Target, a thioredoxin domain-containing protein from Agaricomycotina: MASAIAAAAQAAHSVAASVLSVAQIKPGATLPKPSSSLVLKENAADEPVDLDLSGKILIIGVPGAFTGTCSRQIPDYIRKFDEFQAKGVKNIYVVSVNDVFVMKAWKENLAPEGTKIRFIADDKGAYTGALGMLFDATPRLGGPRSKRYVIVAEDGTVNSVAVEDIPSDLTVTGMEAVLATL

Starting design, a 69-residue minibinder: NPILRGVDLSDPERRRAFEQSFEMLDELRRLAREASSEEDRRAYMRLHRQLATAVEFVVMALRIRGAQQ

Co-folded model of the target and the binder:
């Protein structure tokens, strides 16, 4: 019985991963815009926010604020923001499937002196889902969460997509790896 | 299938992924129905709910991107 349930769980998780992956956004695609069906928040729980997708921008998706890997990754981008800007990057958005209260606290924790990087709450996961970047993190995080990814886009068109094969890894989405591609 | 209304299914990989999902949802429902304990039934139905949620997210994503494109 335990063996049969474990086999069913493995099969179901594999099928879920497969169907989630077919929606993953690719180079050449147009980024979805925030809207009433793809609500993002930054400052307050009842205030939808827009993203400025003009120019060269980065979207950095992370599985969760305050987690270990995310809290090693994002300070590097904060520290090197001026170097990204020198490479023509206008905006960097950090997006996570978290509520806005968590995202604001995390930004303050990582950048008490401030940062130009915008920390964006995708509390319903709809925007992350529209990118095809959700994965089932129920065992560790209680529900669907964002894969670890970096999208480089220009004027709303995706130029490149880096996604970690294992969401807790920090390889292709690390600051040095991404900066080197610019 | 009314769940897939408005989804572009011209991509065979996309079609296959949805077909596998619906087959697995049916299989999980069958396993729950035939389970020998309430604990096992709940475990199978939890997996069913997780996969159904994933399918709903993908359908919503593809509809939204199709409408914006």
């Amino acid at each position: 019985m335990a063996s049969a349930i474990a086999a069913a769980a493995q099969a179901a998780h594999s099928v879920a991963a497969s169907v989630l992956s077919v929606a993953q956004i690719k180079p050449g695609a147009t980024l979805p815009k925030p809207s009433s069906s793809l609500v993002l928040k930054e400052n307050a729980a009842d205030e939808p926010v827009d993203l400025d997708l003009s120019g060269k921008i980065l979207i950095i998706g992370v599985p969760g604020a305050f987690t270990g890997t995310c809290s090693r990754q994002i300070p590097d981008y904060i520290r090197k923001f001026d170097e990204f800007q020198a490479k023509g990057v206008k905006n960097i958005y950090v997006v996570s499937v978290n509520d806005v209260f968590v995202m604001k606290a995390w930004k303050e924790n990582l950048a008490p002196e401030g940062t130009k990087i915008r920390f964006i709450a995708d509390d319903k996961g709809a925007y992350t889902g529209a990118l095809g970047m959700l994965f089932d993190a129920t065992p560790r995080l209680g529900g669907p969460r964002s894969k670890r990814y970096v999208i480089v886009a220009e004027d709303g068109t995706v130029n490149s997509v880096a996604v970690e094969d294992i969401p807790s890894d920090l390889t292709v989405t690390g600051m040095e790896a991404v900066l080197a591609t610019l | 299938n009314p769940i897939l209304r408005g989804v572009d299914l011209s991509d065979p990989e996309r079609r296959r992924a949805f077909e596998q999902s619906f087959e697995m949802l049916d299989e999980l429902r069958r396993l729950a129905r035939e389970a020998s304990s309430e604990e096992d039934r709940r475990a199978y139905m939890r997996l069913h709910r997780q996969l159904a949620t994933a399918v709903e997210f993908v359908v919503m994503a593809l509809r939204i991107r199709g409408a914006q494109q």

The site has two parts. The target's alanine-rich N-terminal helix offers a nonpolar surface from Ile5 to Ala23, and binder helices 1 and 2 both lie against it. The far end of helix 2 then reaches the body of the target, around its Lys33, Leu38, Ala130 and Leu134. All structures and binding effects here are computed, not measured.

Each mutant is compared with the parent sequence, meaning the best design up to that point. Residues belong to the binder unless I assign them to the target.

In models of the complex, R65P binds less favorably than the parent sequence. Arg65, near the end of helix 2, hydrogen bonds to the backbone of target Ala23 and Ala130, while proline makes no lasting contact. The lost bonds are a likely cause, and proline may also distort the helix.

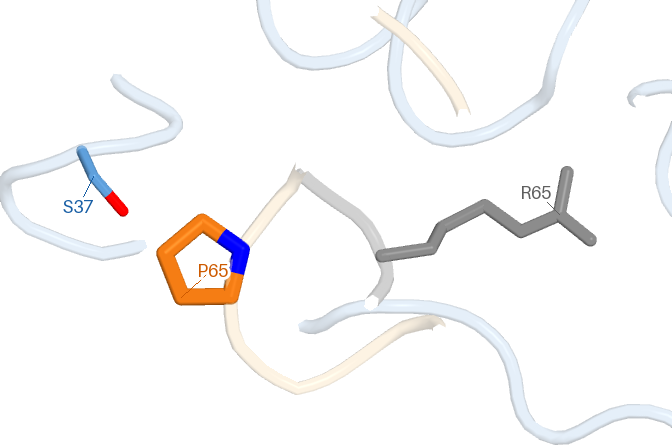
R65P near target Ser37, with the old binder overlaid on the new pose; close-ups show old side chains in gray, new ones in orange and target residues in blue. Dashes in these pictures mark polar contacts in a single prediction; the text follows the consensus of the predictions, so the two can differ.

For S21I/M24W/A54E, the predicted consequence is a loss of binding. On helix 1, Ile21 rests on target Val15 and Val19, which serine only grazes, and Trp24 trades target Ala12 for Ala8. On helix 2, Glu54 puts a charge against target Leu20 in place of a methyl group. That mismatch could outweigh the added packing, though the mutations aren't separated.

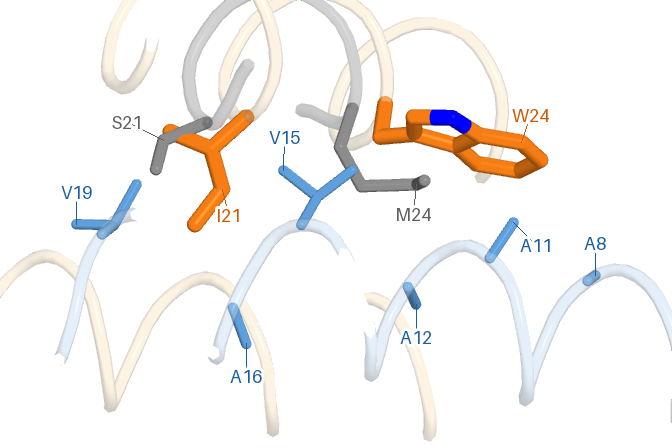
M24W and S21I beside target Ala8, Ala11, Ala12, Val15, Ala16 and Val19.

S21A/R29Q is expected to bind about as avidly as the parent sequence. Ala21 sits against target Val19 more fully than serine does, while position 29 has no persistent contact either way. Such a small addition seems to count for little.

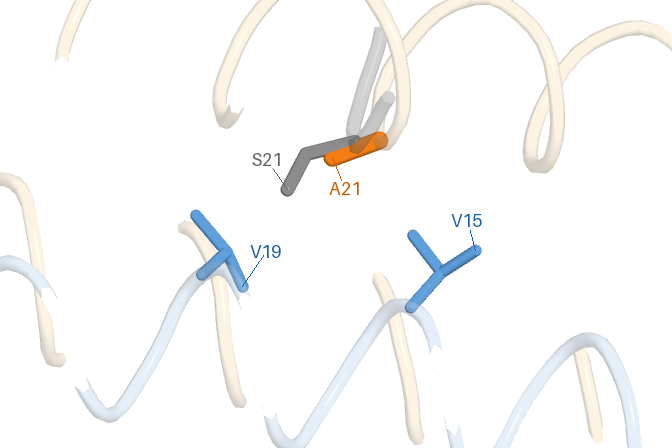
S21A with target Val15 and Val19.

With F57L, predicted binding holds steady. Phe57 on helix 2 lies against target Leu134 and Pro144, and leucine keeps only the first. The ring's extra reach seems dispensable here.

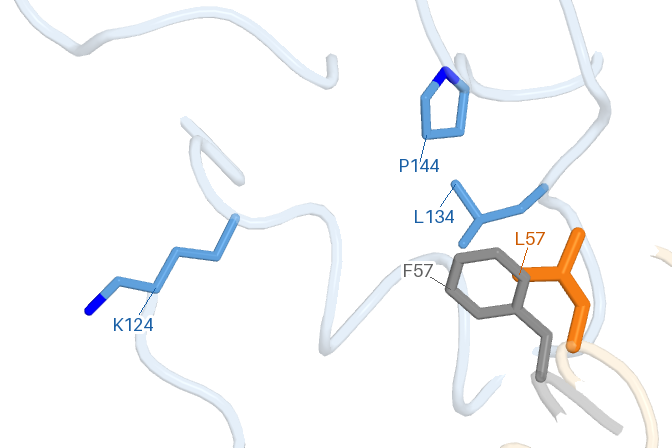
F57L with target Lys124, Leu134 and Pro144.

Q20Y/F57I appears inconsequential for computed binding. Tyr20 on helix 1 only brushes target Val15, much as glutamine does. Ile57 gives up target Leu134 and Pro144 and just skims target Leu20. Unless the mutations offset each other, position 57 looks tolerant.

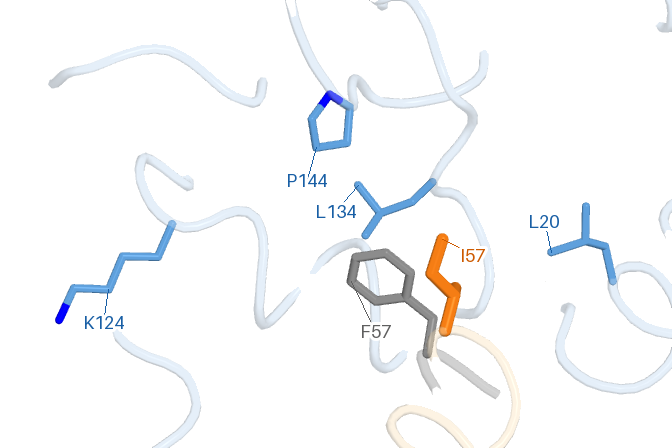
F57I with target Leu20, Lys124, Leu134 and Pro144.

Put simply, R65F is predicted to make the binder stick less tightly. The ring makes only glancing contact with target Ala29, Thr30 and Ala130 and cannot donate arginine's hydrogen bonds. Bulk alone seems a poor substitute for them.

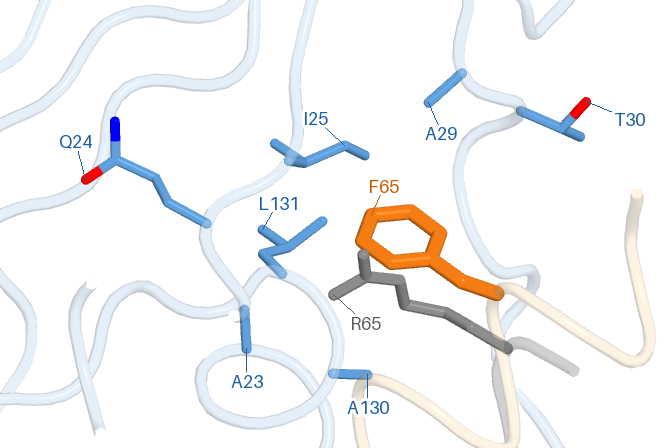
R65F among target Ala23, Ile25, Ala29, Thr30 and Ala130.

Modelled with the target, D40V/Y44F/Q68L binds about as favorably as the parent sequence. Early in helix 2, Val40 keeps target Ile5 and adds Met1, while Phe44 covers target Ile5 and Ala8 just as tyrosine does. At the other end, Leu68 swaps a hydrogen bond to the backbone of target Lys33 for packing against target Pro32. These changes may each be neutral, or they may cancel.

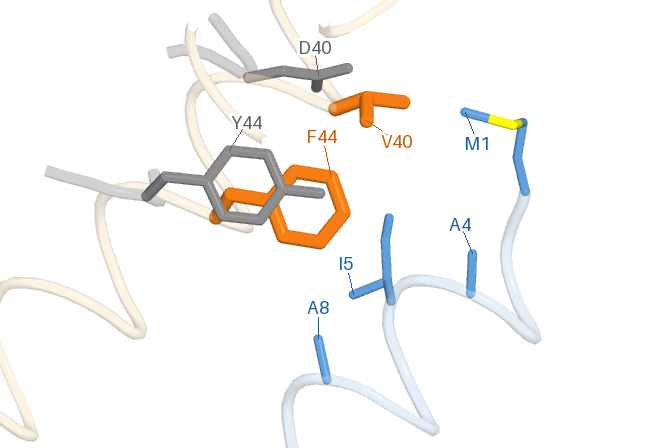
Y44F and D40V with target Met1, Ala4, Ile5 and Ala8.

For I64A, the computed effect on binding is a gain. Ile64, late in helix 2, leans on target Leu38, whereas alanine meets target Ala130. Phe57 also picks up target Phe135, and Arg14 takes over target Val22 from Ala17. My reading is that the smaller side chain lets the helix seat more comfortably. This mutant becomes the parent sequence.

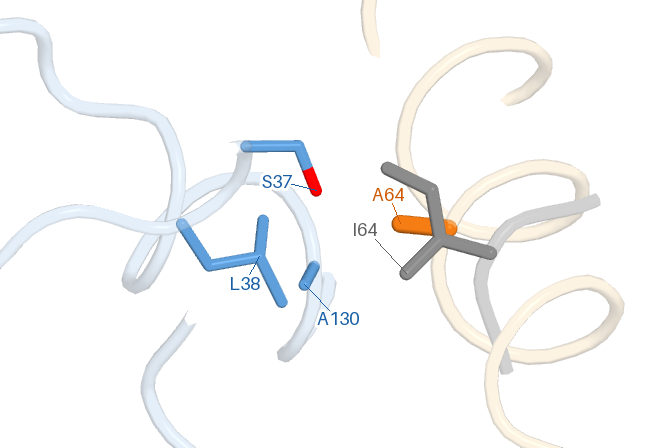
I64A with target Ser37, Leu38 and Ala130.

A17L/A54T/A61S is expected to bind less avidly than the new parent sequence. Position 17 on helix 1 moves from target Val19 to Ser18 and Val22, and Thr54 adds target Ala16 to Leu20. Ser61 replaces alanine's packing against target Ala130 with hydrogen bonds to the backbone of target Ala23, Gly129, Ala130 and Gly132. These added contacts don't explain the loss, although stripping water from the new hydroxyls may be costly.

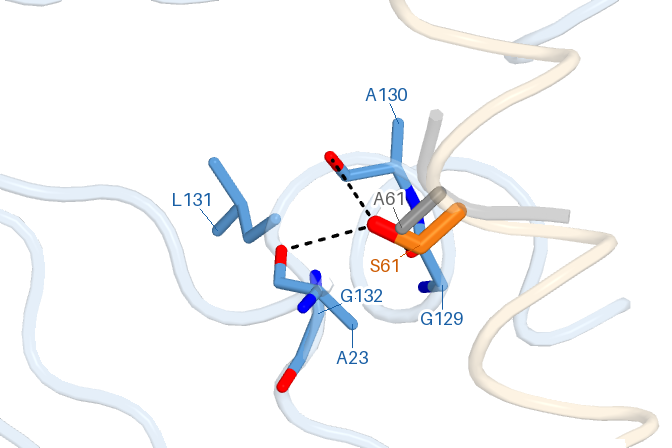
A61S with target Ala23, Gly129, Ala130, Leu131 and Gly132.

With F57W, modelled binding stays about level. Tryptophan keeps target Leu134, Phe135 and Pro144 and extends to Asp136. This patch of strands apparently accepts a larger ring without rewarding it, and Phe57 stays.

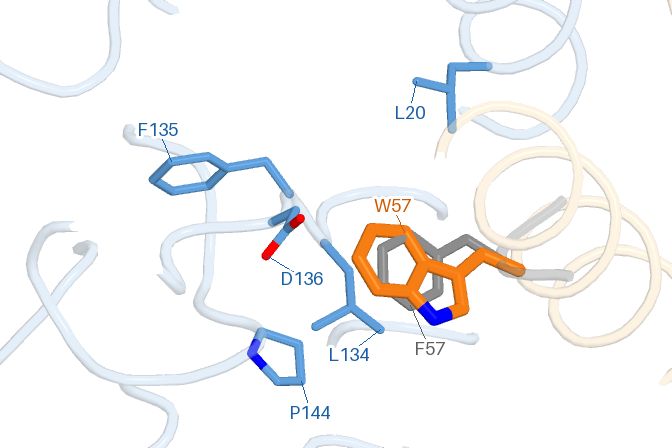
F57W with target Leu20, Leu134, Phe135, Asp136 and Pro144.

R14M/L51R/M60I appears severely detrimental to predicted binding. In the parent sequence, Arg14 touches target Val22, Met60 touches target Gly129, and Leu51, midway along helix 2, sits on target Val15 and Ala16. The mutant can't be placed reliably on the target, so its contacts are unknown. I suspect the charge that Arg51 brings to a nonpolar surface, but it isn't tested alone.

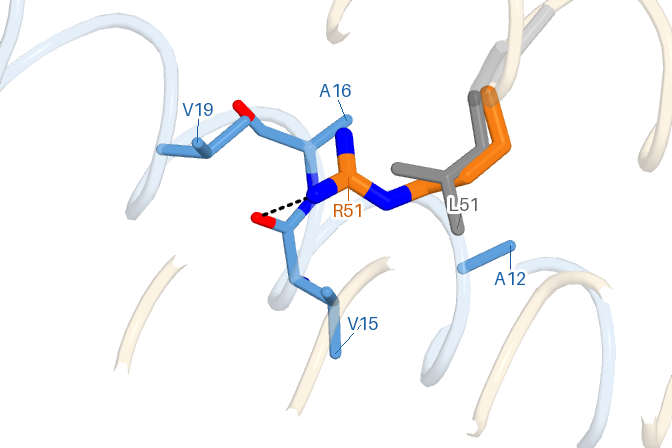
L51R with target Ala12, Val15, Ala16 and Val19.

In short, L47M/Q50E/R65E loosens the predicted grip. Along helix 2, Met47 keeps target Ala8 and Ala9 and adds Ile5, and position 50 still only grazes target His13. Glu65 loses arginine's hydrogen bonds and its contact with target Ile25. A carboxylate is a poor partner for backbone carbonyls, so R65E is a plausible cause, in line with the single mutants there.

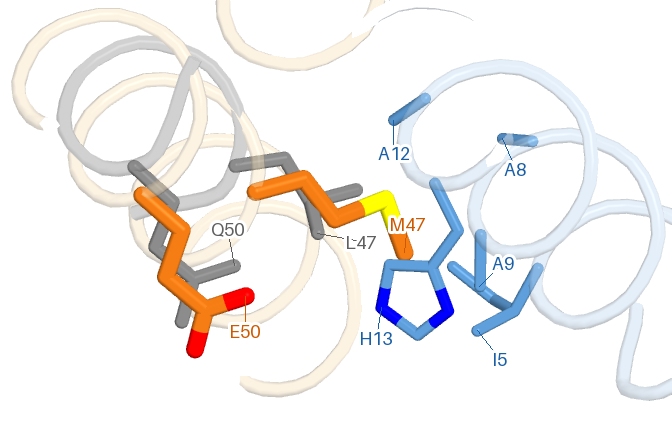
L47M and Q50E with target Ile5, Ala8, Ala9, Ala12 and His13.

In the modelled complex, F18I/R65L binds far less favorably than the parent sequence. On helix 1, Ile18 hardly reaches target Val19, where phenylalanine rests. Leu65 finds nonpolar contact with target Pro32 and Ala130 but forfeits the hydrogen bonds. Weakening both helices' contacts at once may account for the size of the drop.

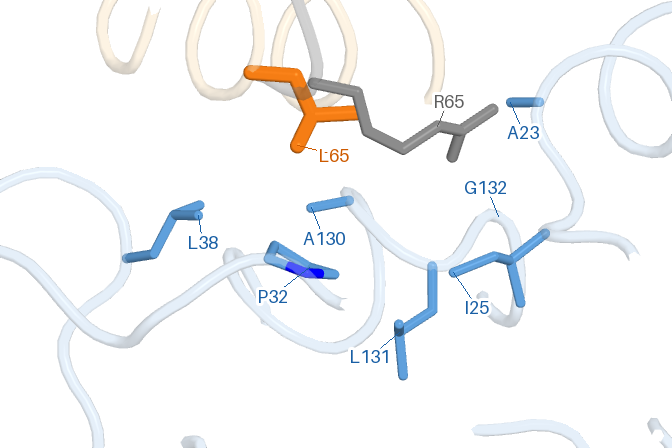
R65L among target Ala23, Ile25, Pro32, Leu38 and Ala130.

For R65S, the predicted result is a loss of binding. Serine can donate a hydrogen bond, yet it holds no stable contact with the target. Presumably it is too short to reach the backbone that arginine engages.

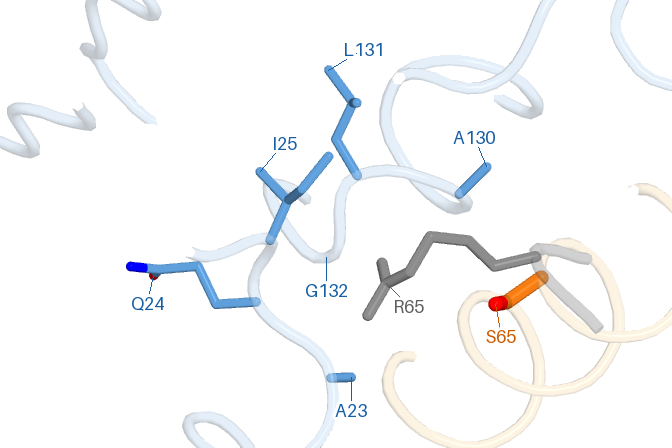
R65S with target Ala23, Gln24, Ile25, Ala130, Leu131 and Gly132.

A17L/V58M/L62F is expected to bind more avidly than the parent sequence. Leu17 spans target Ser18, Val19 and Val22, where alanine meets only Val19. On helix 2, Met58 trades target Leu20 for Val22, and Phe62 settles onto target Val22 and Ala23, which leucine only skims. Fuller coverage of this nonpolar stretch probably helps, even though Arg14 and Phe18 lose contacts. No single mutation can take the credit, and all three enter the parent sequence.

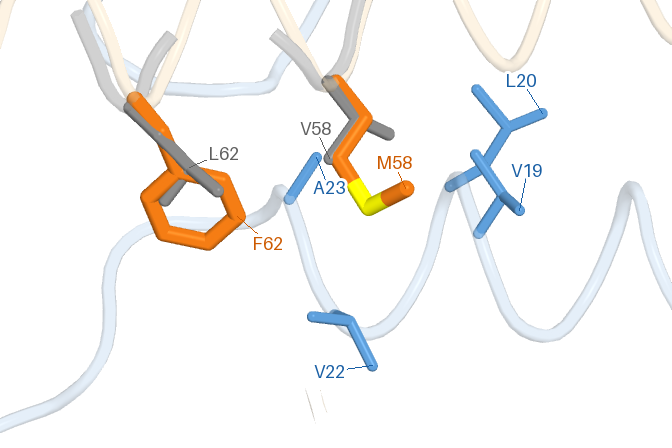
V58M and L62F with target Val19, Leu20, Val22 and Ala23.

With Y44R/L51F/F57L, predicted binding weakens sharply. Arg44 keeps target Ile5 but loses Ala8, Phe51 adds target Ala12, and Leu57 lets go of target Pro144. Asp40 and Ala43 also come off target Ile5, and Leu47 off target Ala8, as if the start of helix 2 were lifting away. Since F57L alone is neutral in the starting design, the charge at 44 or the bulk at 51 is the likelier cause.

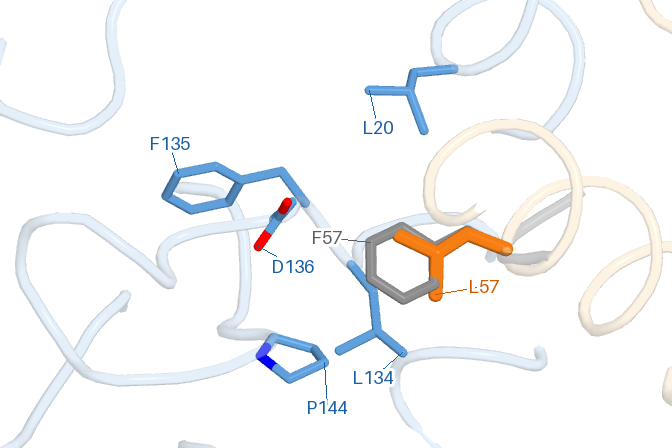
F57L with target Leu20, Leu134, Phe135, Asp136 and Pro144.

Q20L/F62W appears detrimental to computed binding. Leu20 touches target Val15, as glutamine does in this parent sequence. Trp62 retains target Val22 but loses Ala23, so the larger ring may fit less well, though a cost from Leu20 can't be excluded.

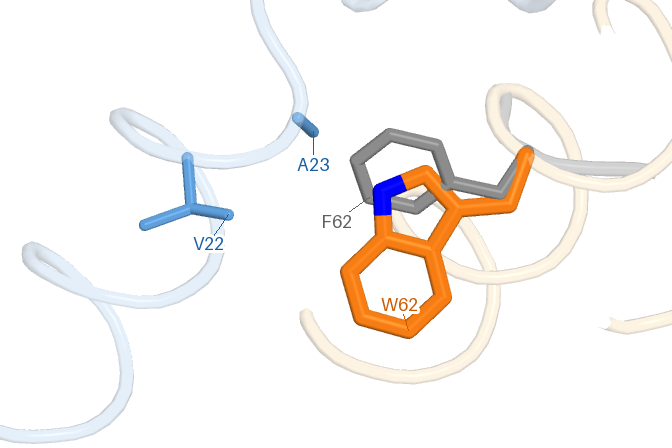
F62W with target Val22 and Ala23.

Put simply, L17V/M58A is predicted to make the binder stick more tightly. Val17 keeps target Ser18, Val19 and Val22, while Ala58 gives up target Val22 and Ala23 and retains Val19. Elsewhere, Phe18 regains target Val19, Phe57 reaches target Asp136 and Gln68 meets target Leu38. The smaller pair may let the surrounding residues seat better. Both mutations are kept.

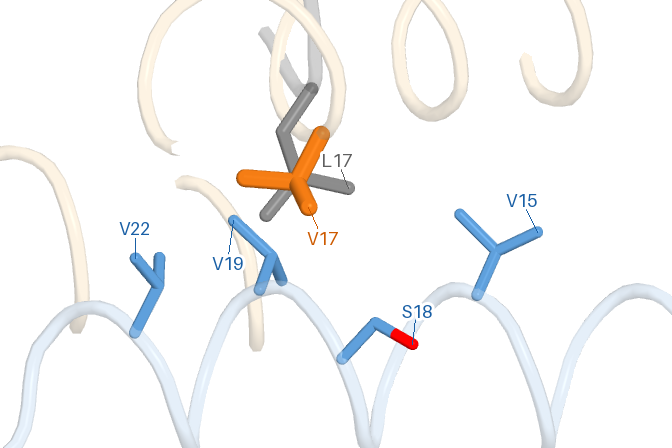
L17V with target Val15, Ser18, Val19 and Val22.

That mutant is the best design overall. It differs from the start by A17V/V58A/L62F/I64A and is predicted to bind far better, with a confidently modelled interface.

Final sequence: NPILRGVDLSDPERRRVFEQSFEMLDELRRLAREASSEEDRRAYMRLHRQLATAVEFAVMAFRARGAQQ

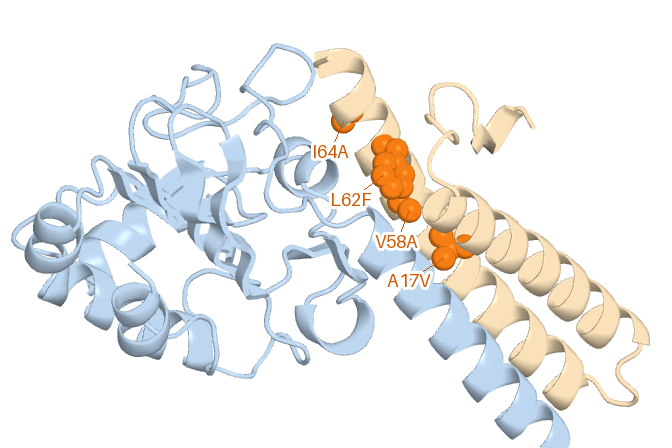
The final complex, with the target in pale blue, the binder in pale orange and the side chains of A17V/V58A/L62F/I64A as orange spheres.

For this target, the predictions favor a close-fitting nonpolar face along its N-terminal helix. Tyr44, Leu47, Met24, Leu51 and Ala54 cover the target from Ile5 to Leu20, and Val17, Phe18, Ala58 and Phe62 gather around its Val19, Val22 and Ala23. Fit seems to matter more than size: alanine is favored over isoleucine at 64, and Val17 with Ala58 over Leu17 with Met58. The clearest polar preference is arginine at 65, which has both the length and the donors to reach the backbone of target Ala23 and Ala130. Gln50 and Gln68 also hydrogen bond, to target His13 and the backbone of target Lys33, but their value is less certain. Position 57 accepts several hydrophobic side chains.

Above all, the predictions argue against replacing Arg65. More tentatively, since the evidence comes from combined mutations, they disfavor charges at 44, 51 and 54, larger side chains at 51 and 62, a smaller one at 18, and hydroxyls at 54 and 61.